# Design review: a nanobody against a RelE/ParE family toxin

An arginine stands out at this site, projecting its long, charged side chain from a helical surface rich in alanine and leucine. It belongs to the target, a RelE/ParE family toxin of a type II toxin-antitoxin system from Pseudomonadota.

Target sequence: MRRYRVLRHPSVADDLADIAWLIADYAGREIALRKVDEIETVIQELGKVPHKGSLRSEIAHGLRAIPAAGKGVVCFTVDDEHQVVRIVAIGYAGSDWTRVTQNRT

Starting nanobody: EVQLVESGGGTVQPGGSLRLSCEVSGTFFIIVEMGWDRQAPGKQRELVATISRTGSIYYADSVKGRFAISRDKDKNTVYLEMNNLKPEDTAVYYCDVFALLLRTGRLVDSWGQGTQVTVSS

Computed backbone of the complex, before any changes:
């Protein structure tokens, strides 16, 4: 099975940490653990099946978005020439991920 | 994984002060929240204070106005300044961390071995 590399914008770690705090504050640490694990699973599956999600060209050329963990969205691009998926941003529960994504593309 | 080392415990008289420290070490992690729990002999563990990555602070009612939590972001260290200590504050104090591991993208909820605080005349 051909697998793409999954790379992440440096700020994606902060996106995940912010989401973890939001969920833990609202719903508890056990739920935060589970939701972040679901988001990570979606991210890793993009290495196997990179052309998932909805194309969102109105935000940035080649940008794709896929739901994760109910209220989450993973925003990414696919570089077929180098076989790379680039995770650009992760949003959750009404965050302004569209504008955040544009600032990183 | 992360590792936690508590220090600063000891024996003091009622009305005394102690400062607890907890250093969090490991590779490639972001702290989401840190805090302190305590457990007295024969009693259930209770949450004492927390501080989040955004600076939000919580205190249990039993310690409000007497204890102060703070953190040093440069050293991944959390402190608990304990003032006007009372016999009922006697317990093992555990540092607690809720962290994102960057290599795996997973959250962990970890705590240390504890440090004894004894308040007696």
């Amino acid at each position: 099975m051909r697998r793409y590399r999954v790379l992440r914008h440096p700020s994606v770690a902060d996106d995940l940490a912010d989401i973890a705090w939001l969920i833990a504050d609202y719903a508890g640490r056990e739920i935060a653990l589970r939701k972040v694990d679901e988001i990570e699973t979606v991210i890793q599956e993009l290495g196997k099946v990179p052309h998932k999600g909805s194309l969102r060209s109105e935000i940035a050329h080649g940008l794709r978005a896929i739901p994760a963990a109910g209220k989450g969205v993973v925003c990414f691009t696919v570089d077929d020439e180098h076989q790379v998926v680039r995770i650009v941003a992760i949003g959750y529960a009404g965050s302004d991920w569209t504008r955040v994504t544009q600032n990183r593309t | 994984e992360v590792q936690l080392v508590e220090s600063g415990g000891g024996t003091v008289q009622p009305g005394g002060s102690l400062r607890l420290s907890c250093e969090v070490s490991g590779t490639f992690f972001i702290i989401v929240e840190m805090g302190w729990d305590r457990q007295a002999p024969g009693k259930q563990r209770e949450l004492v204070a927390t501080i989040s990555r955004t600076g939000s602070i919580y205190y249990a009612d039993s310690v409000k106005g007497r204890f102060a939590i703070s953190r040093d972001k440069d050293k991944n260290t959390v402190y608990l300044e304990m003032n006007n200590l009372k016999p009922e504050d006697t317990a093992v104090y555990y540092c607690d961390v809720f962290a994102l591991l960057l290599r795996t993208g997973r959250l962990v909820d970890s705590w240390g071995q504890g440090t004894q605080v004894t308040v007696s005349s």

Numbering is sequential along each chain, without an antibody scheme. The arginine, target R29, initially forms salt bridges with binder E33 in CDR1 and D96 and D109 in CDR3. CDR3 also covers the nonpolar surface, while CDR1 and CDR2 meet target W21. However plausible they look, all structures and binding effects here are computed, not measured.

1. The starting nanobody is the initial working design. F98->I replaces a CDR3 ring that lies against target A24, R29, A32 and L33. In this binder, the substitution is predicted to reduce binding sharply. No reliable pose emerges, so a poor fit for isoleucine's branch next to the backbone is only a possible cause. F98 stays.

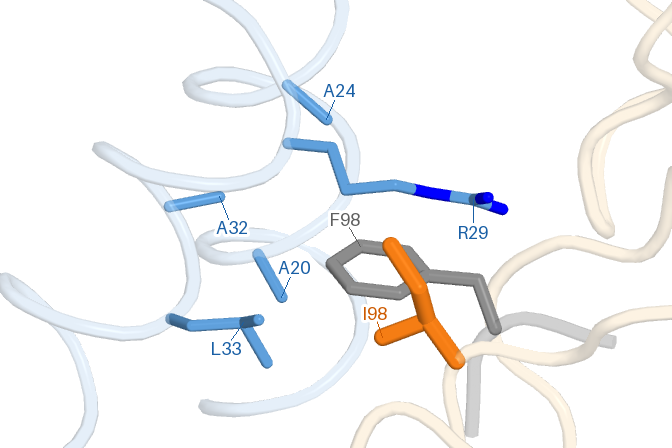
F98->I, with the old side chain gray, the new one orange, and target A20, A24, R29, A32 and L33 blue. Dashes in these pictures mark polar contacts in a single prediction; the discussion ignores those that don't recur across predictions.

2. F98->W puts a larger ring on the same patch. Checked in silico, it looks like a downgrade and is dropped. Tryptophan reaches target A20 but leaves L33. Binder E33 gains a hydrogen bond to target W21, while binder L107 and D109 lose their packing against target A32 and R29, respectively. The extra bulk may displace its neighbours.

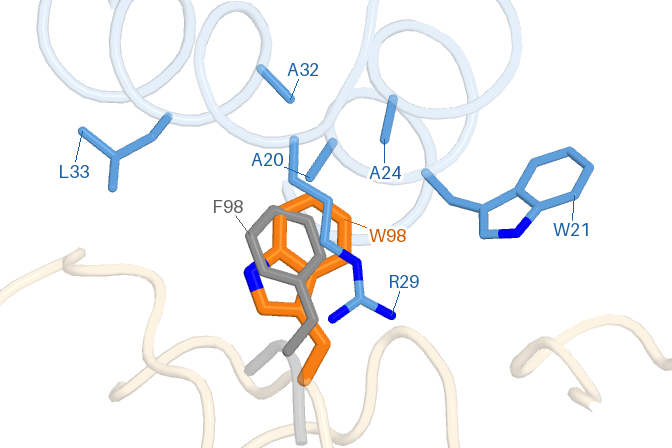
F98->W beside target A20, W21, A24, R29, A32 and L33.

3. D109->E lengthens a CDR3 acid that rests against target R29 and pairs with its charge. When it is introduced, the modelled complex is tighter, and this candidate becomes the working design. The contacts are unchanged and do not explain the gain, though the added methylene may allow a more relaxed salt bridge.

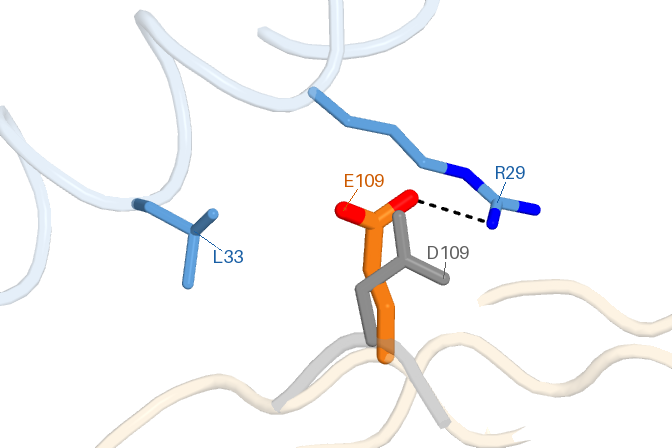
D109->E with target R29 and L33.

4. S52->G removes a small CDR2 side chain that touches target W21. The substitution makes no appreciable difference to predicted binding, and S52 stays. Glycine only grazes the ring, but binder R53 and T54 now lie against it, and R53 also packs against target D18. These neighbours may make up for the loss.

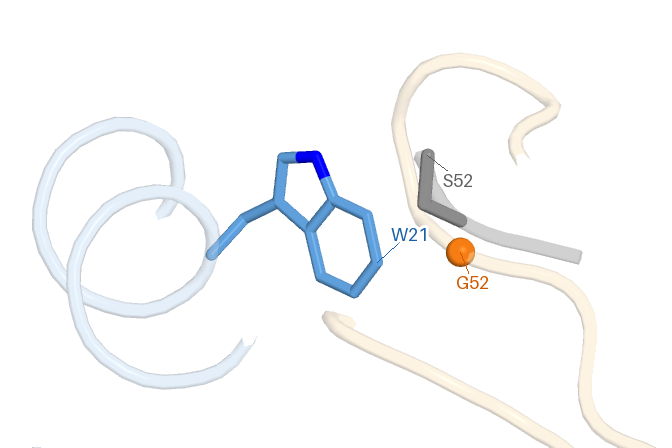
S52->G next to target W21.

5. E109->Y exchanges the acid paired with target R29 for a neutral aromatic residue. By computation this is a large downgrade, and E109 is retained. The candidate cannot be placed on the target with confidence. Loss of the charge pair is a likely cause, perhaps compounded by the ring's bulk.

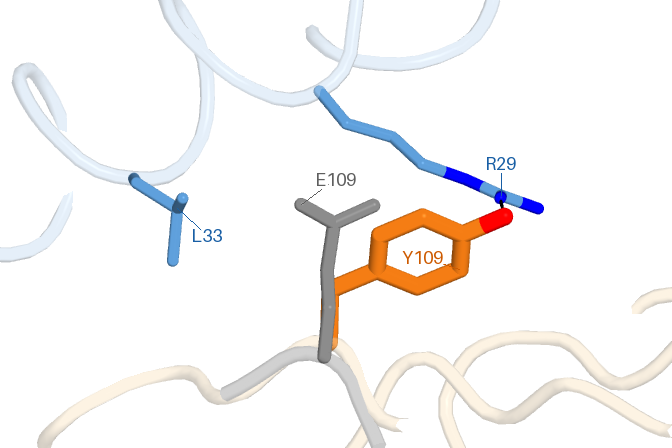
E109->Y with target R29 and L33.

6. L100->I shifts the branch point of a CDR3 side chain seated on target L16 and A17. With this substitution, the predicted complex is far weaker, so L100 stays. Isoleucine keeps both partners, binder I30 gains contact with target D14, and binder T104 gains a backbone hydrogen bond to target R8. These contacts do not explain the loss; leucine's exact shape may matter.

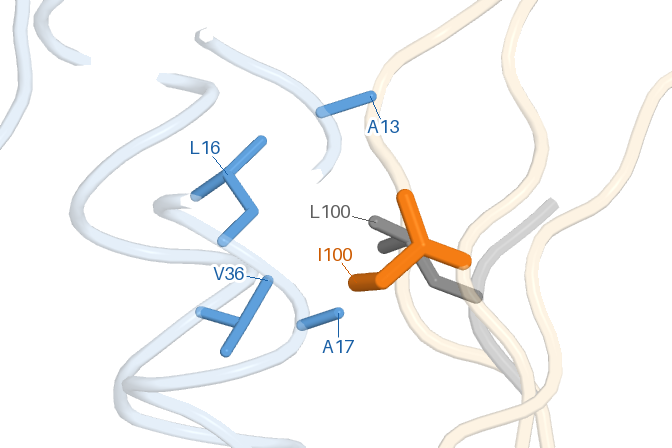
L100->I among target A13, L16, A17 and V36.

7. T104->Y enlarges a CDR3 residue that only brushes target E40. In this binder, it is expected to reduce binding greatly, and it is set aside. There is no dependable pose to interpret. Tyrosine might crowd the edge of the site or change the loop's conformation.

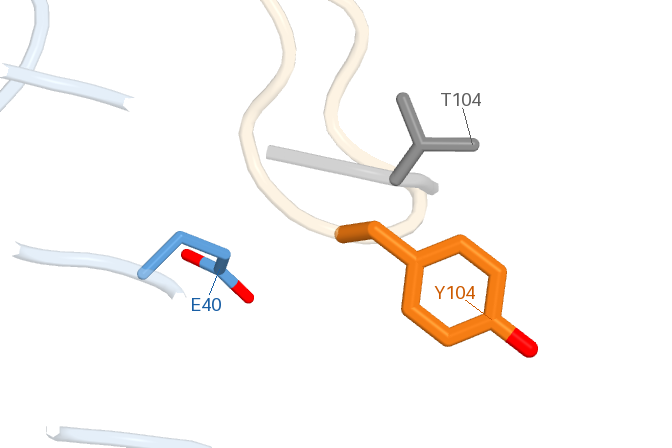
T104->Y near target E40.

8. L107->I alters a CDR3 leucine nestled among target A20, A32, L33 and V36. Checked in silico, it looks like a severe downgrade, and L107 remains. The pose is too uncertain to assign contacts. Since the two side chains share size and hydrophobic character, branching is the likely issue.

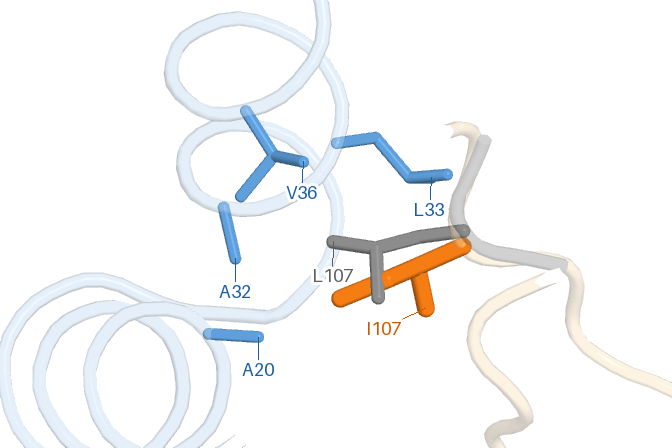
L107->I laid onto the earlier design's pose, with target A20, A32, L33 and V36.

9. G105->S adds a hydroxyl-bearing side chain where CDR3 skims target V36 and E40. Once it is introduced, the computed complex is tighter, and S105 joins E109 in the working design. Serine hydrogen-bonds to target R8 and rests against E40. It probably suits this polar rim because it can bond there while adding little bulk.

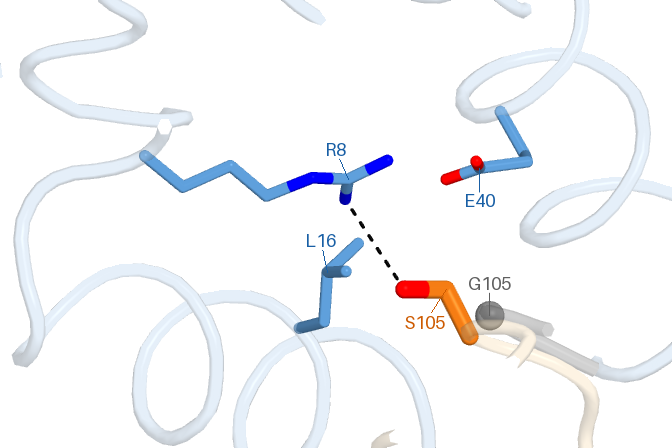
G105->S with target R8, L16 and E40.

10. F98->L replaces the ring, which in the current model contacts target R29 and L33. Predicted binding is essentially unaltered, and F98 stays. Leucine keeps only the contact with R29. Aromaticity therefore seems dispensable, and the contrast with isoleucine points to shape, although that candidate had a different background.

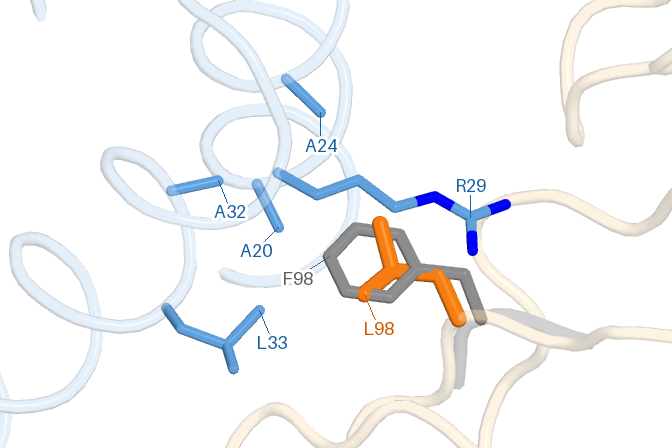
F98->L beside target A20, A24, R29, A32 and L33.

11. S56->D places an acid at a CDR2 position in marginal contact with target W21. In silico it looks like a wash and is not kept. Aspartate lies against W21 and hydrogen-bonds to it, while binder F98 regains target A24. The cost of stripping water from the carboxylate may cancel the benefit.

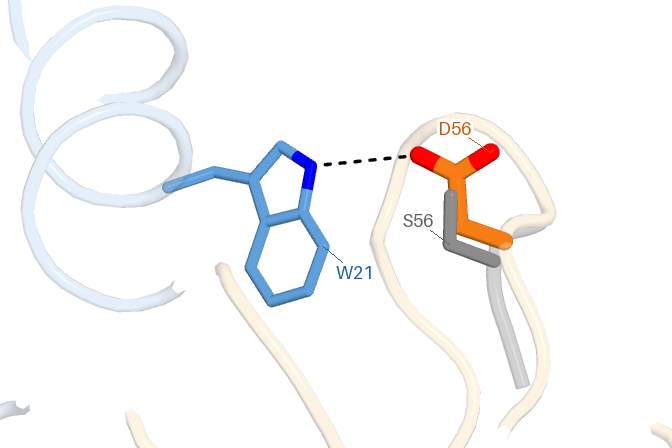
S56->D next to target W21.

12. E33->Q neutralizes a CDR1 acid that now touches target W21 as well as forming a salt bridge with R29. When it is introduced, the predicted complex is tighter, and Q33 enters the working design. Glutamine stays against W21 and hydrogen-bonds to R29. With binder D96 and E109 already at that arginine, an amide may ease the crowding of negative charge.

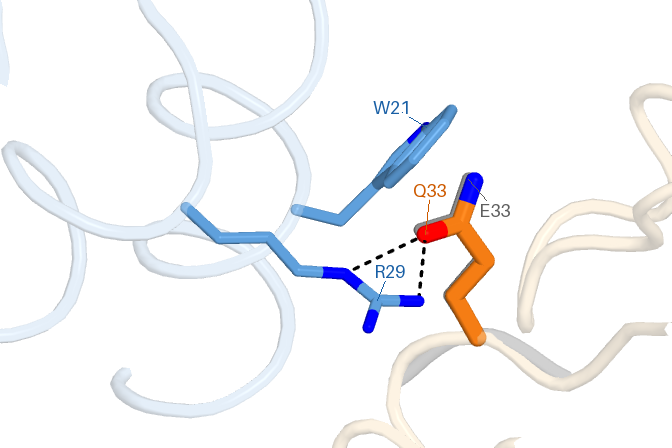
E33->Q with target W21 and R29.

13. L100->Q puts a polar amide where leucine meets target L16 and A17. In this binder, it is predicted to reduce binding steeply, and it is discarded. Glutamine makes only glancing contact with target A13, L16 and A17, and binder V32 loses A17. This nonpolar patch probably offers the amide little to replace its bonds to water.

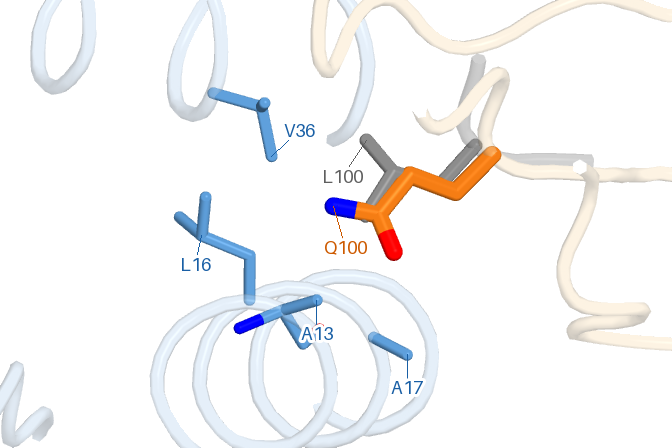
L100->Q among target A13, L16, A17 and V36.

14. S56->D returns with Q33 in place, the serine still at the fringe of target W21. The computed result looks like a wash, so S56 remains. Aspartate again packs and hydrogen-bonds with W21, but here it also sits near target D25. Like-charge repulsion may join the cost of shedding water in offsetting those contacts.

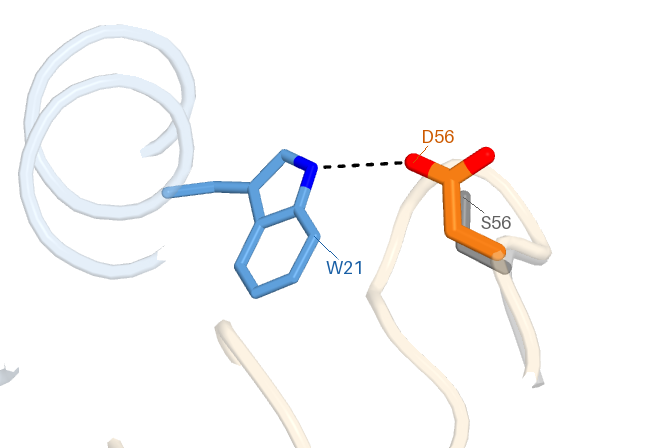
S56->D alongside target W21.

15. E109->P puts a cyclic residue in place of the glutamate that lies along target R29 and pairs with it. The modelled complex is much weaker, and E109 stays. Proline scarcely reaches R29, and binder Q33 loses target W21, although binder S52 gains a hydrogen bond to that ring. As with tyrosine, the missing salt bridge is the likely cause, possibly with backbone strain added.

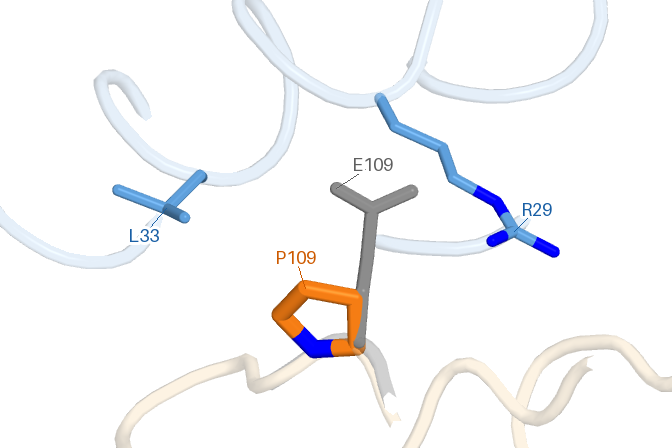
E109->P with target R29 and L33.

16. F98->L is tried in the Q33 background, where the ring spans target A24, R29, A32 and L33. The substitution leaves expected binding about the same and is not carried forward. Leucine again holds only R29, suggesting that the ring's wider footprint adds little.

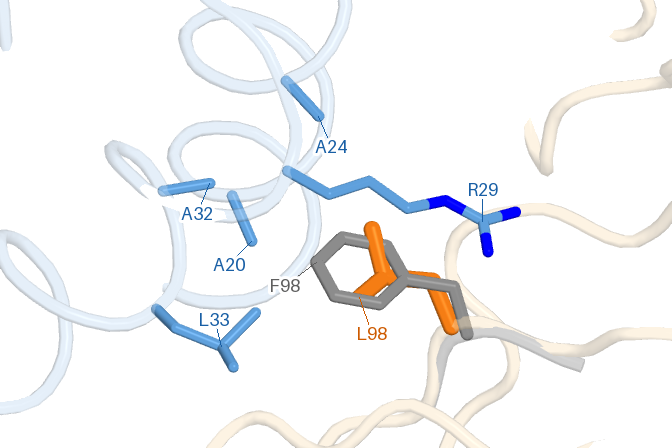
F98->L with target A20, A24, R29, A32 and L33.

17. L100->V shortens the side chain resting on target L16 and A17. Checked in silico, it looks like a major downgrade, and L100 is retained. Valine keeps both partners, binder I30 trades target A17 for D14, and binder L102 reaches target A13. Binder T54 loses its hydrogen bond to target W21, and binder S105 its packing against target E40. A side chain branched near the backbone may seat the loop differently.

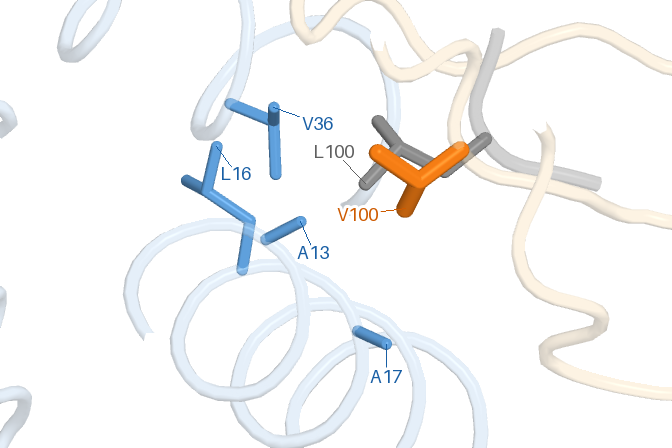
L100->V among target A13, L16, A17 and V36.

The best design overall carries E33->Q + G105->S + D109->E. It has a confidently modelled interface and is predicted to bind far better than the starting nanobody.

Final sequence: EVQLVESGGGTVQPGGSLRLSCEVSGTFFIIVQMGWDRQAPGKQRELVATISRTGSIYYADSVKGRFAISRDKDKNTVYLEMNNLKPEDTAVYYCDVFALLLRTSRLVESWGQGTQVTVSS

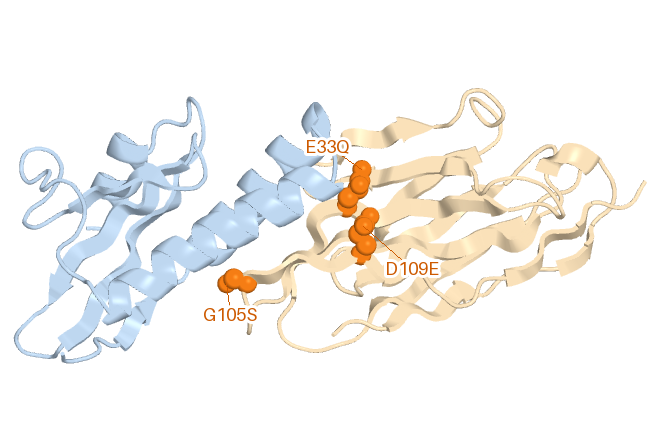
The whole final complex, with the target pale blue, the binder pale orange and the side chains that differ from the start as orange spheres.

Against this target, the predictions favor leucine at binder positions 100 and 107, the first on target L16 and A17, the second among A20, A32, L33 and V36. Binder position 98 accepts phenylalanine or leucine. Around target R29, they favor glutamate at 109 and neutral glutamine at 33, alongside the unchanged binder D96. At the rim, they favor serine at 105, which in the final model hydrogen-bonds to target R8 and E40.

Binder I30 and V32 supply further nonpolar contact, and binder R53 pairs with target D14 and D18, but their preferences are untested. Near target W21, the substitutions tried at binder 52 and 56 make little predicted difference, even when they add contacts.

The predictions argue against isoleucine at 98, 100 or 107, valine or glutamine at 100, tryptophan at 98, tyrosine at 104, and tyrosine or proline in place of the acid at 109. On this helical surface, they favor matching the shape of a side chain as well as its hydrophobicity.